Q: The starting design is a 65-residue minibinder against a Bacillota protein annotated as containing a flagellar motor switch protein FliG C-terminal domain.

Target: MPKYRQDDEQISDGVNLLISILVRYPEIGTINFDPRQDSLKMTFLLSSIPSPQEFAALEQVMLNSVLAYHMLEGVSVTTAEIQLNKYDQVAMVTILRDVHTLSKGEIALMITLLRERLKDRLITDHNEAMLEEDLLIQEELIDNMLQSMKQKEIVQSLIGIREDGRVLVFNK

Binder: RIQKAKLEDSDDEFQLGLDEDTDRIVVFDAETGEQLEPYEVDPSGGEISKAMKQILRVTIKEQQQ

Backbone model:
């Protein structure tokens, strides 16, 4: 099984971004980067299916918060979509955003809202062993990588997943 | 035995599967069918991967109907 190696000469900014996000936010199940759409898709796993009313309220809060966050920056959000898929008694919430307007603060906001609205329904891993300083370092890495991806064209498609608590990122 | 699962919201670039012998999630290039190898970082956890494996099992069962 391949492992992240610090002595690798070059690991792409996209791979490092997905790693940093998944390490920082144990709430996220998977992340996909699509270079053709310049989009990032984050999925979240729920232990039960929210009612249509609960999902509609979540969707409204999430979309309004994303738009409000960027209205103060004077930035026009290109893509912001949320959907729900059901799998027996488990559900998946997917949030799609354009990388061009995505920020580290927005990611933190989305995670906070999901935790507040979904509470115990949101299936999460743990990063309780990480010190507050380590979390801030990861947030700065996310910010740096987002800035880099906005300035460079990343042509690789990427997916990040979790396997037994490990973070795995694949490119093609 | 590896069983591929096409999730409803999956993109066109990657396909997830479940290796039933090892109970491990595997990833394929959806276009070529090639099994991919990851970059790995090992934080503790496991609740998310458990849930994802359940989703994959459900999806695989529905594909077999």
């Amino acid at each position: 099984m391949p492992k992240y190696r610090q002595d690798d000469e070059q690991i792409s900014d996209g791979v490092n971004l997905l790693i940093s996000i998944l390490v920082r936010y144990p709430e996220i199940g998977t992340i996909n980067f699509d270079p053709r759409q310049d989009s990032l898709k984050m999925t979240f796993l729920l232990s039960s299916i929210p009612s249509p009313q609960e999902f509609a309220a979540l969707e409204q809060v999430m979309l309004n918060s994303v738009l409000a966050y960027h209205m103060l920056e004077g930035v026009s959000v290109t893509t912001a979509e949320i959907q729900l898929n059901k799998y027996d008694q488990v559900a998946m919430v997917t949030i799609l955003r354009d990388v061009h307007t995505l920020s580290k603060g927005e990611i933190a906001l989305m995670i906070t809202l999901l935790r507040e609205r979904l509470k115990d329904r949101l299936i999460t891993d743990h990063n309780e062993a990480m010190l507050e300083e380590d979390l801030l370092i990861q947030e700065e890495l996310i910010d740096n990588m987002l800035q880099s991806m906005k300035q460079k064209e990343i042509v690789q498609s990427l997916i990040g997943i979790r396997e037994d608590g490990r973070v795995l990122v694949f490119n093609k | 035995r590896i069983q591929k699962a096409k999730l409803e919201d999956s993109d066109d670039e990657f396909q997830l599967g479940l290796d039933e012998d090892t109970d491990r999630i595997v990833v394929f290039d959806a276009e070529t069918g090639e099994q991919l190898e990851p970059y790995e970082v090992d934080p503790s956890g496991g609740e998310i991967s458990k849930a994802m494996k359940q989703i994959l099992r459900v999806t695989i069962k529905e594909q077999q109907q």

How does it sit?

A: All structures and binding changes here are computed, not measured. Binder Y39 and V41 pair backbones with target V169 and V167, and binder F14 lies against target I159 and F170. The binder's helix reaches target L45 and I123, and an early loop passes target N32 and Y87.

Q: Binder D11 hydrogen-bonds to target N32. Does D11S weaken or strengthen the grip?

A: Neither; the predicted grip is essentially unchanged. Serine only grazes N32, so that bond seems dispensable.

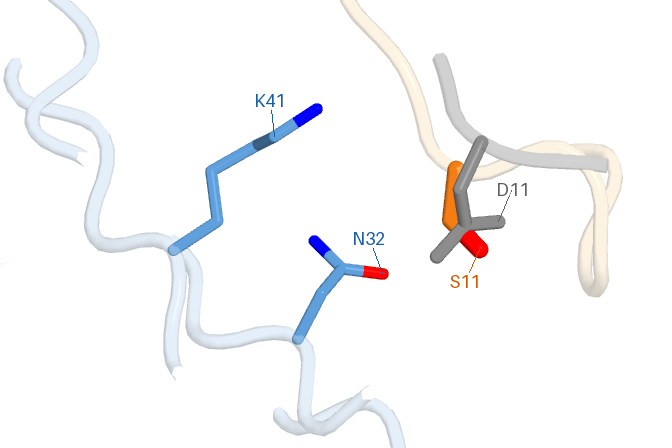
D11S beside target N32 and K41, with the old side chain gray, the new orange and target residues blue. Throughout, dashed lines are the polar contacts of just the one model drawn; some don't hold up in repeat predictions, and the text doesn't count them.

Q: Binder E37 skims target V169 and F170. Does E37A push affinity up or down?

A: Neither direction, as modelled. Alanine still skims F170, and the glutamate probably contributes little.

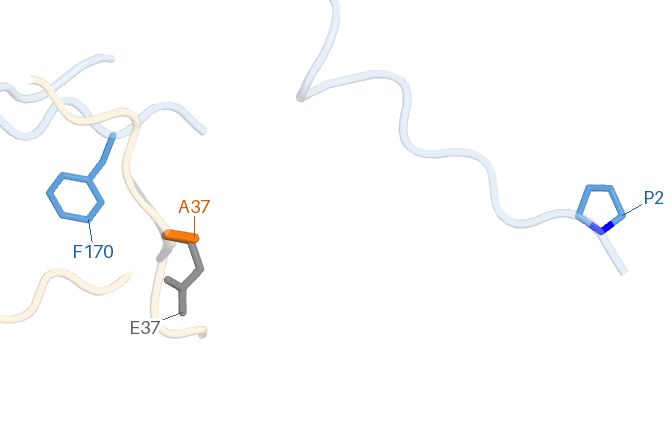
E37A near target P2 and F170.

Q: Binder D9 bonds to target K41 and T94, E37 is peripheral, and Y39 touches target V15. Is D9L/E37S/Y39F favourable or unfavourable?

A: It looks neutral in the prediction. L9 meets target M92, and F39 keeps the strand pairing while adding target R5 and I11. Lost loop hydrogen bonds may offset these gains.

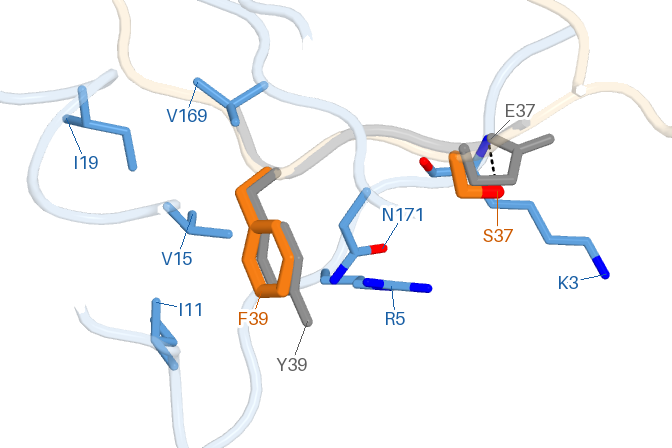
Y39F and E37S with target R5, I11 and V15.

Q: Binder E40 salt-bridges target R166, while V41 touches target I19 and M52 covers target L45 and M92. Does E40D/V41I/M52L loosen or tighten the hold?

A: The computed hold is about the same. The bridge and I19 contact survive these conservative swaps, though L52 hardly reaches the target.

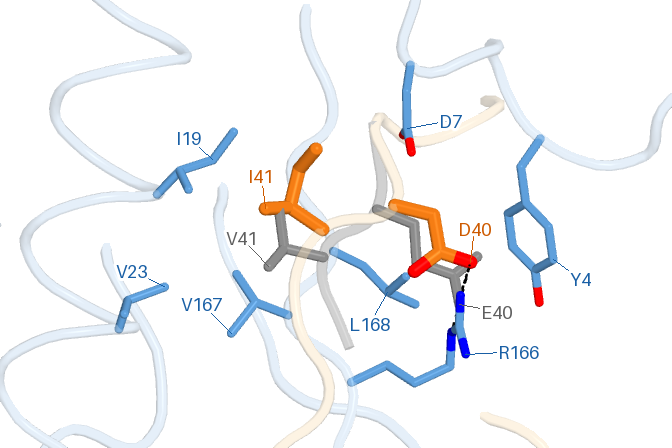
E40D and V41I with target Y4, I19 and R166.

Q: Binder V27 touches target F170, D29 salt-bridges target K172, and G45 skims target D125. Where does V27Y/D29Q/G45R send affinity?

A: Far down, by prediction, with no reliable bound structure. Crowding by tyrosine or loss of the charge pair is plausible, but no contacts are available to confirm either.

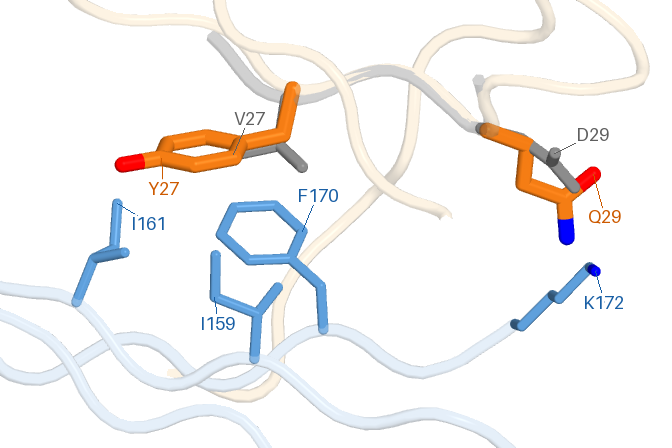
V27Y and D29Q with target I159, F170 and K172.

Q: Binder L36 and V41 touch target F170 and I19, and I48 nestles among target G29, I123 and R162. Is L36W/V41M/I48W favourable or unfavourable?

A: Unfavourable, as modelled, and the binder's placement becomes uncertain. All three side chains grow, so they may no longer fit.

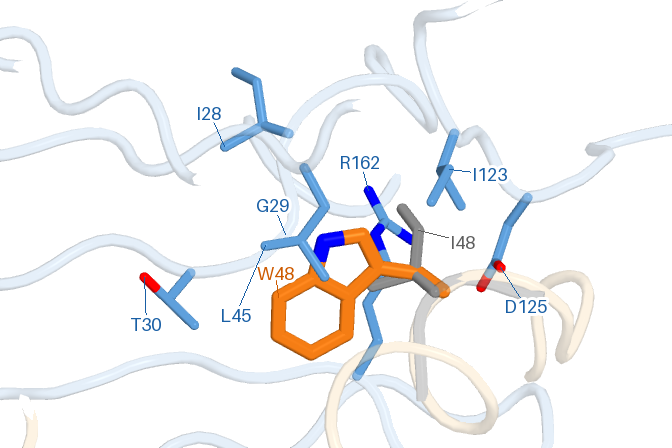
I48W among target G29, I123 and R162.

Q: Does G45H, at the glycine skimming target D125, weaken or strengthen the grip?

A: The expected grip hardly changes. H45 makes a backbone hydrogen bond to target H126, so the loop apparently has room for a side chain.

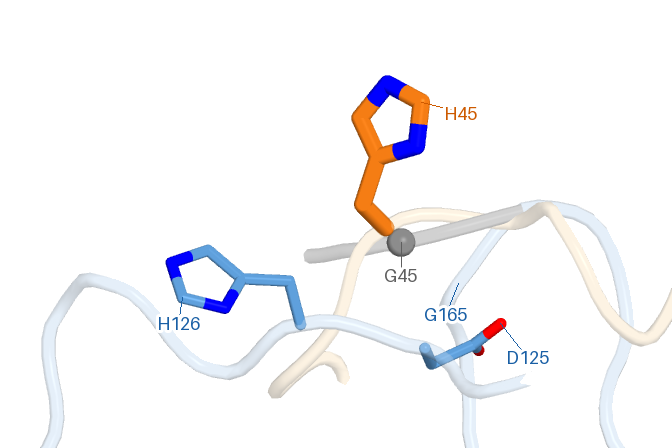
G45H near target D125, H126 and G165.

Q: Does E37V, at the glutamate grazing target F170, raise or lower affinity?

A: Neither, by prediction. Valine reaches target K3 and Y4, which alone seems insufficient.

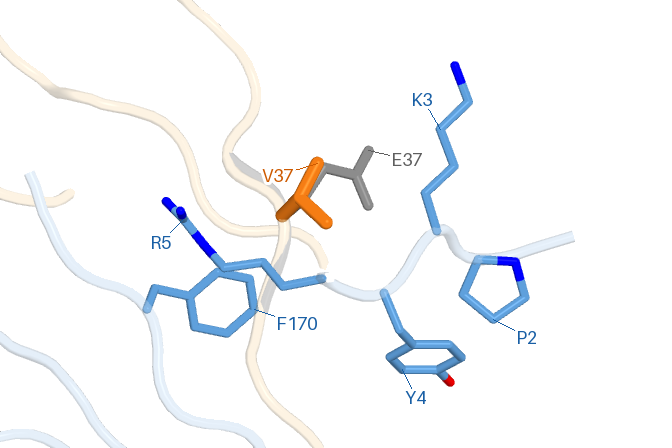
E37V with target K3, Y4 and F170.

Q: Binder F14 lies against target I159 and F170, I25 touches target I161, and S44 and G45 make glancing contact. Is F14Y/I25A/S44D/G45Q favourable or unfavourable?

A: Unfavourable in the model. Y14 gains hydrogen bonds to the target backbone but leaves F170, and A25 loses I161. Reduced hydrophobic packing is a likely cause.

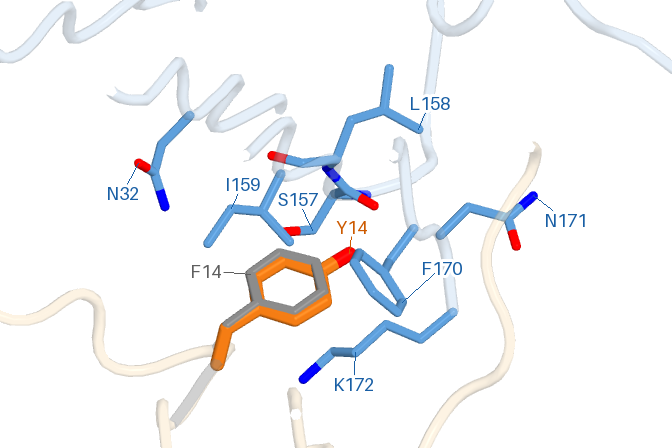
F14Y with target S157, L158, I159 and F170.

Q: Binder L36 and E37 lie by target F170, E40 pairs with target R166, and I55 touches target Y87 and V90. Does L36S/E37M/E40Q/I55E weaken or strengthen binding?

A: It weakens predicted binding and leaves no dependable pose. Making two hydrophobic contacts polar could be responsible, though the mutations cannot be separated.

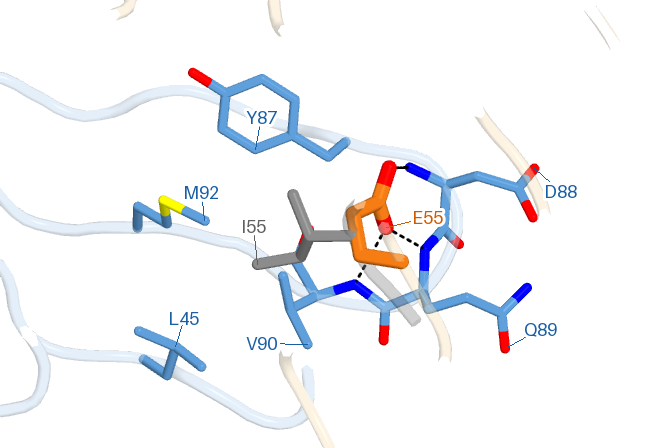
I55E near target L45, Y87 and V90.

Q: Binder R24 and V58 touch target E163 and D88, and S44 grazes target H126. Does R24E/S44N/V58H push affinity up or down?

A: Neither way, as computed. E24 stays against E163 despite the like charge, and H58 bonds to the backbone of D88. These positions seem tolerant.

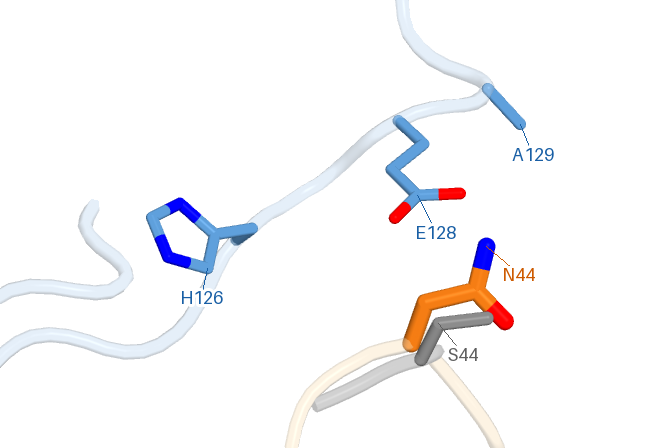
S44N near target H126, E128 and A129.

Q: Binder E13 salt-bridges target R36 and K172, Y39 pairs with target V169, S44 is peripheral, and I55 touches target Y87. Is E13I/Y39P/S44R/I55W favourable or unfavourable?

A: Unfavourable, by prediction, with the bound arrangement unresolved. Proline lacks the amide hydrogen used in strand pairing and isoleucine cannot form salt bridges; either might matter.

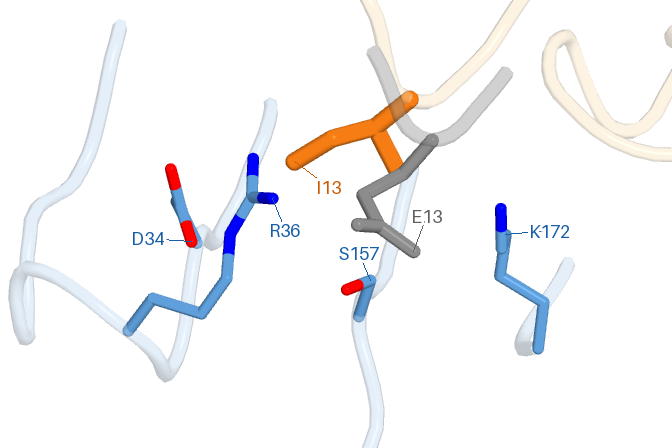
E13I with target R36, S157 and K172.

Q: Binder D9 bonds to target K41 and T94, S10 grazes K41, and D11 bonds to target N32. Does D9S/S10I/D11S loosen or tighten the grip?

A: It tightens the predicted grip, and this becomes the working design. S9 hydrogen-bonds to target Y87, and I10 settles on target T30 and M92. D11S alone is neutral, which points toward the other two, perhaps through isoleucine covering nonpolar surface.

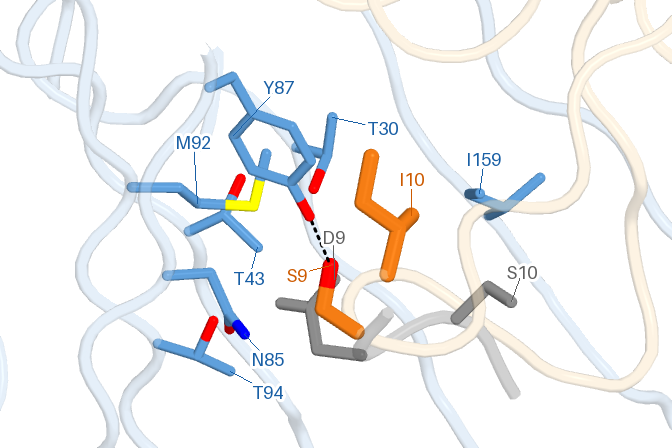
D9S and S10I with target T30, Y87 and M92.

Q: Binder V27 touches target F170, E37 skims target Y4, and E40 and D42 lie against target R166. Where does V27M/E37I/E40V/D42Y send affinity?

A: Far up, as modelled, and all four join the working design. M27 adds target I159 and I161, I37 meets target K3 and Y4, and Y42 reaches target I19 and V23. V40 keeps its packing without the salt bridge. Broader hydrophobic contact probably helps, but no mutation is isolated.

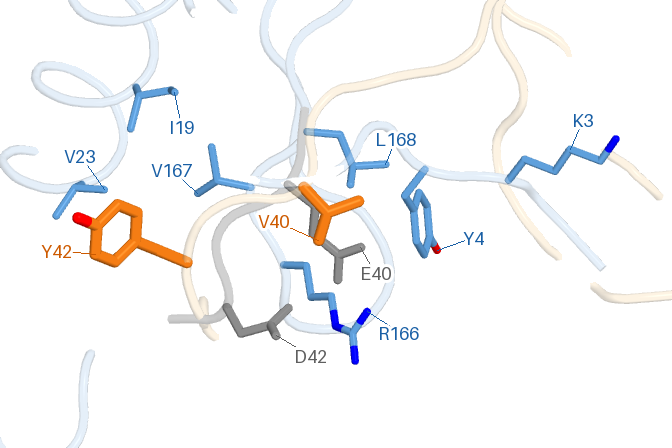
E40V and D42Y with target Y4, I19, V23 and R166.

Q: Binder F14, I37 and M52 touch target F170, Y4 and L45 respectively, and G45 bonds to target D125. Is F14W/I37Y/G45N/M52V favourable or unfavourable?

A: Strongly unfavourable in the prediction. Y37 loses Y4 and the early loop sheds some contacts, yet W14 and V52 keep their partners. The contacts do not explain so large a drop.

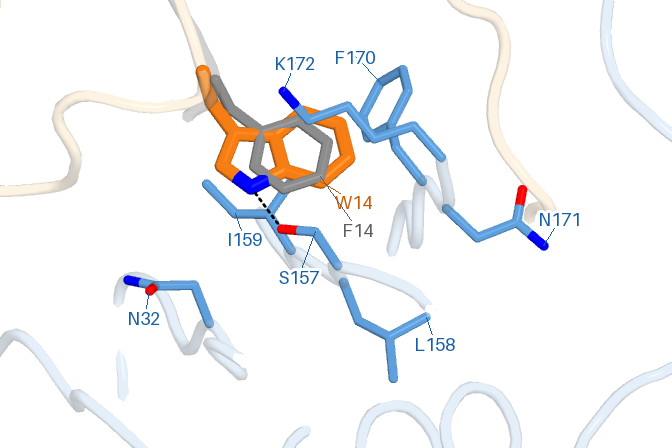
F14W with target S157, I159 and F170.

Q: Binder P43 only brushes target N127 and G165. Does P43S weaken or strengthen the hold?

A: It strengthens the computed hold and enters the working design. S43 forms a backbone hydrogen bond with G165, and binder S44 and G46 gain bonds to target H126 and D125. Removing proline may let the loop settle, even though binder Y42 loses target I19, V23 and V167.

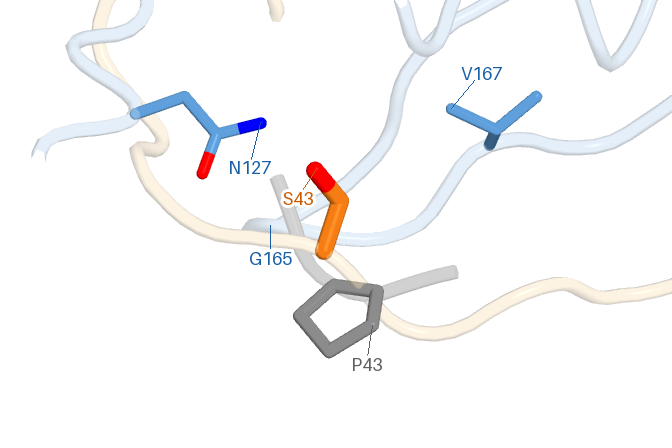
P43S with target N127, G165 and V167.

Q: Binder L7 touches target Y87, E13 salt-bridges target R36, and Y39 rests on target R5, I11 and V15. Does L7Q/E13D/Y39W raise or lower affinity?

A: Neither, by prediction. W39 keeps those partners, Q7 hydrogen-bonds to Y87, and the shorter D13 loses R36. Gains and losses may cancel.

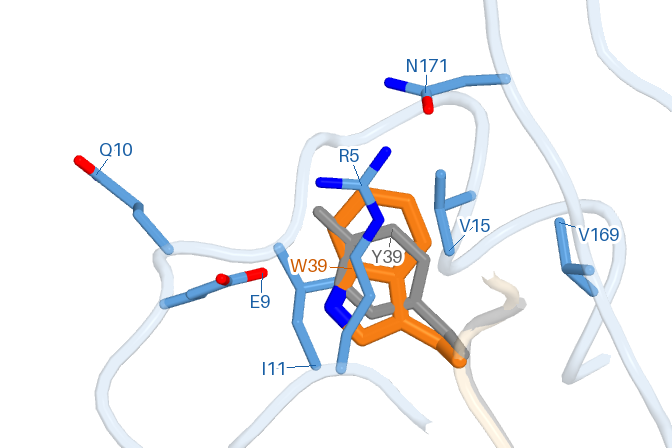
Y39W with target R5, I11 and V15.

Q: Binder I10 covers target T30 and M92, Y39 rests on target V15, and S44 bonds to target H126. Is I10E/Y39L/S44G favourable or unfavourable?

A: Unfavourable, as computed. All those contacts go, although L39 and G44 keep their backbone bonds. That suggests the side chains matter, without showing which matters most.

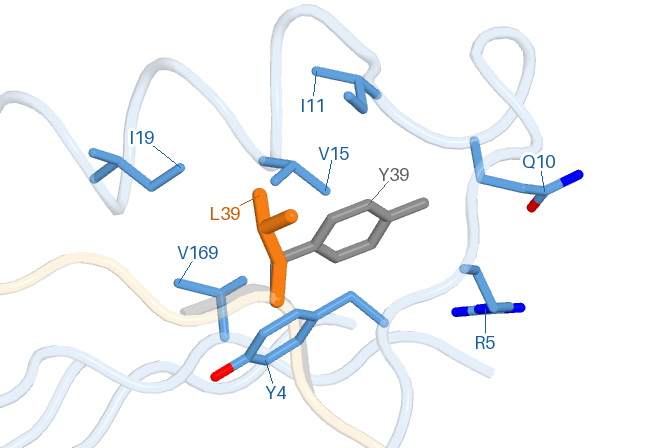
Y39L with target R5, I11, V15 and V169.

Q: Binder Y42 now leans on target R166. Does Y42V weaken or strengthen the grip?

A: Neither; the modelled grip is much the same, and tyrosine stays. Valine merely brushes target G165, so the ring seems unnecessary in this setting.

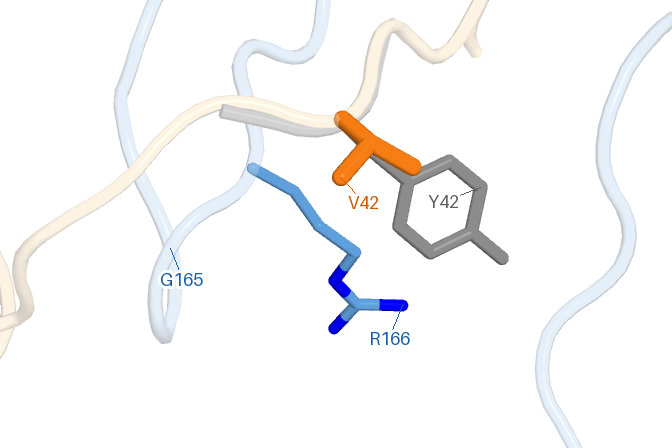
Y42V near target G165 and R166.

Q: Which design is best overall?

A: The one carrying D9S/S10I/D11S, V27M/E37I/E40V/D42Y and P43S. It is predicted to bind far better than the start, with a confidently modelled interface.

Sequence: RIQKAKLESISDEFQLGLDEDTDRIVMFDAETGEQLIPYVVYSSGGEISKAMKQILRVTIKEQQQ

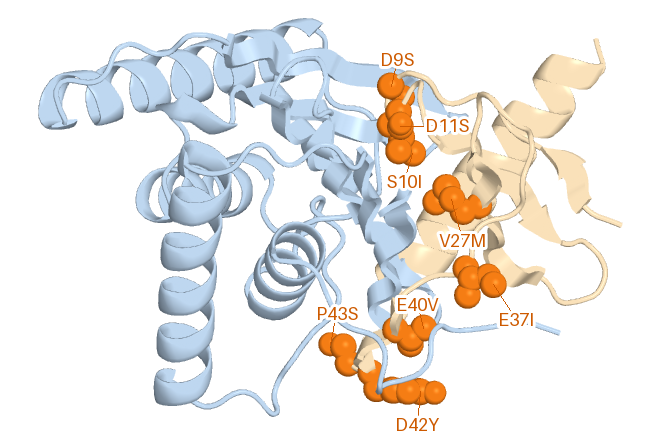
The final complex, with the target pale blue, the binder pale orange and side chains that differ from the start as orange spheres.

Q: What does this target want from a binder?

A: The predictions favour a strand paired with target V167 and V169 through binder positions 41 and 39, surrounded by hydrophobic packing. Binder F14, I25, M27 and L36 cover target I159, I161 and F170, while binder I37 and V40 meet target Y4. Position 39 keeps its packing with any aromatic tried. Further out, the predictions favour binder I10 against target M92, aliphatic I48 and I55 on the helix, and serine over proline at 43, the only gain traced to a single mutation.

They disfavour proline in the paired strand, charge at binder 10 or 55, a shortened 25, and larger aromatics at 14, 27 or 48, although each warning comes from combined mutations. Extra hydrogen bonds appear to be a poor trade for lost hydrophobic contact.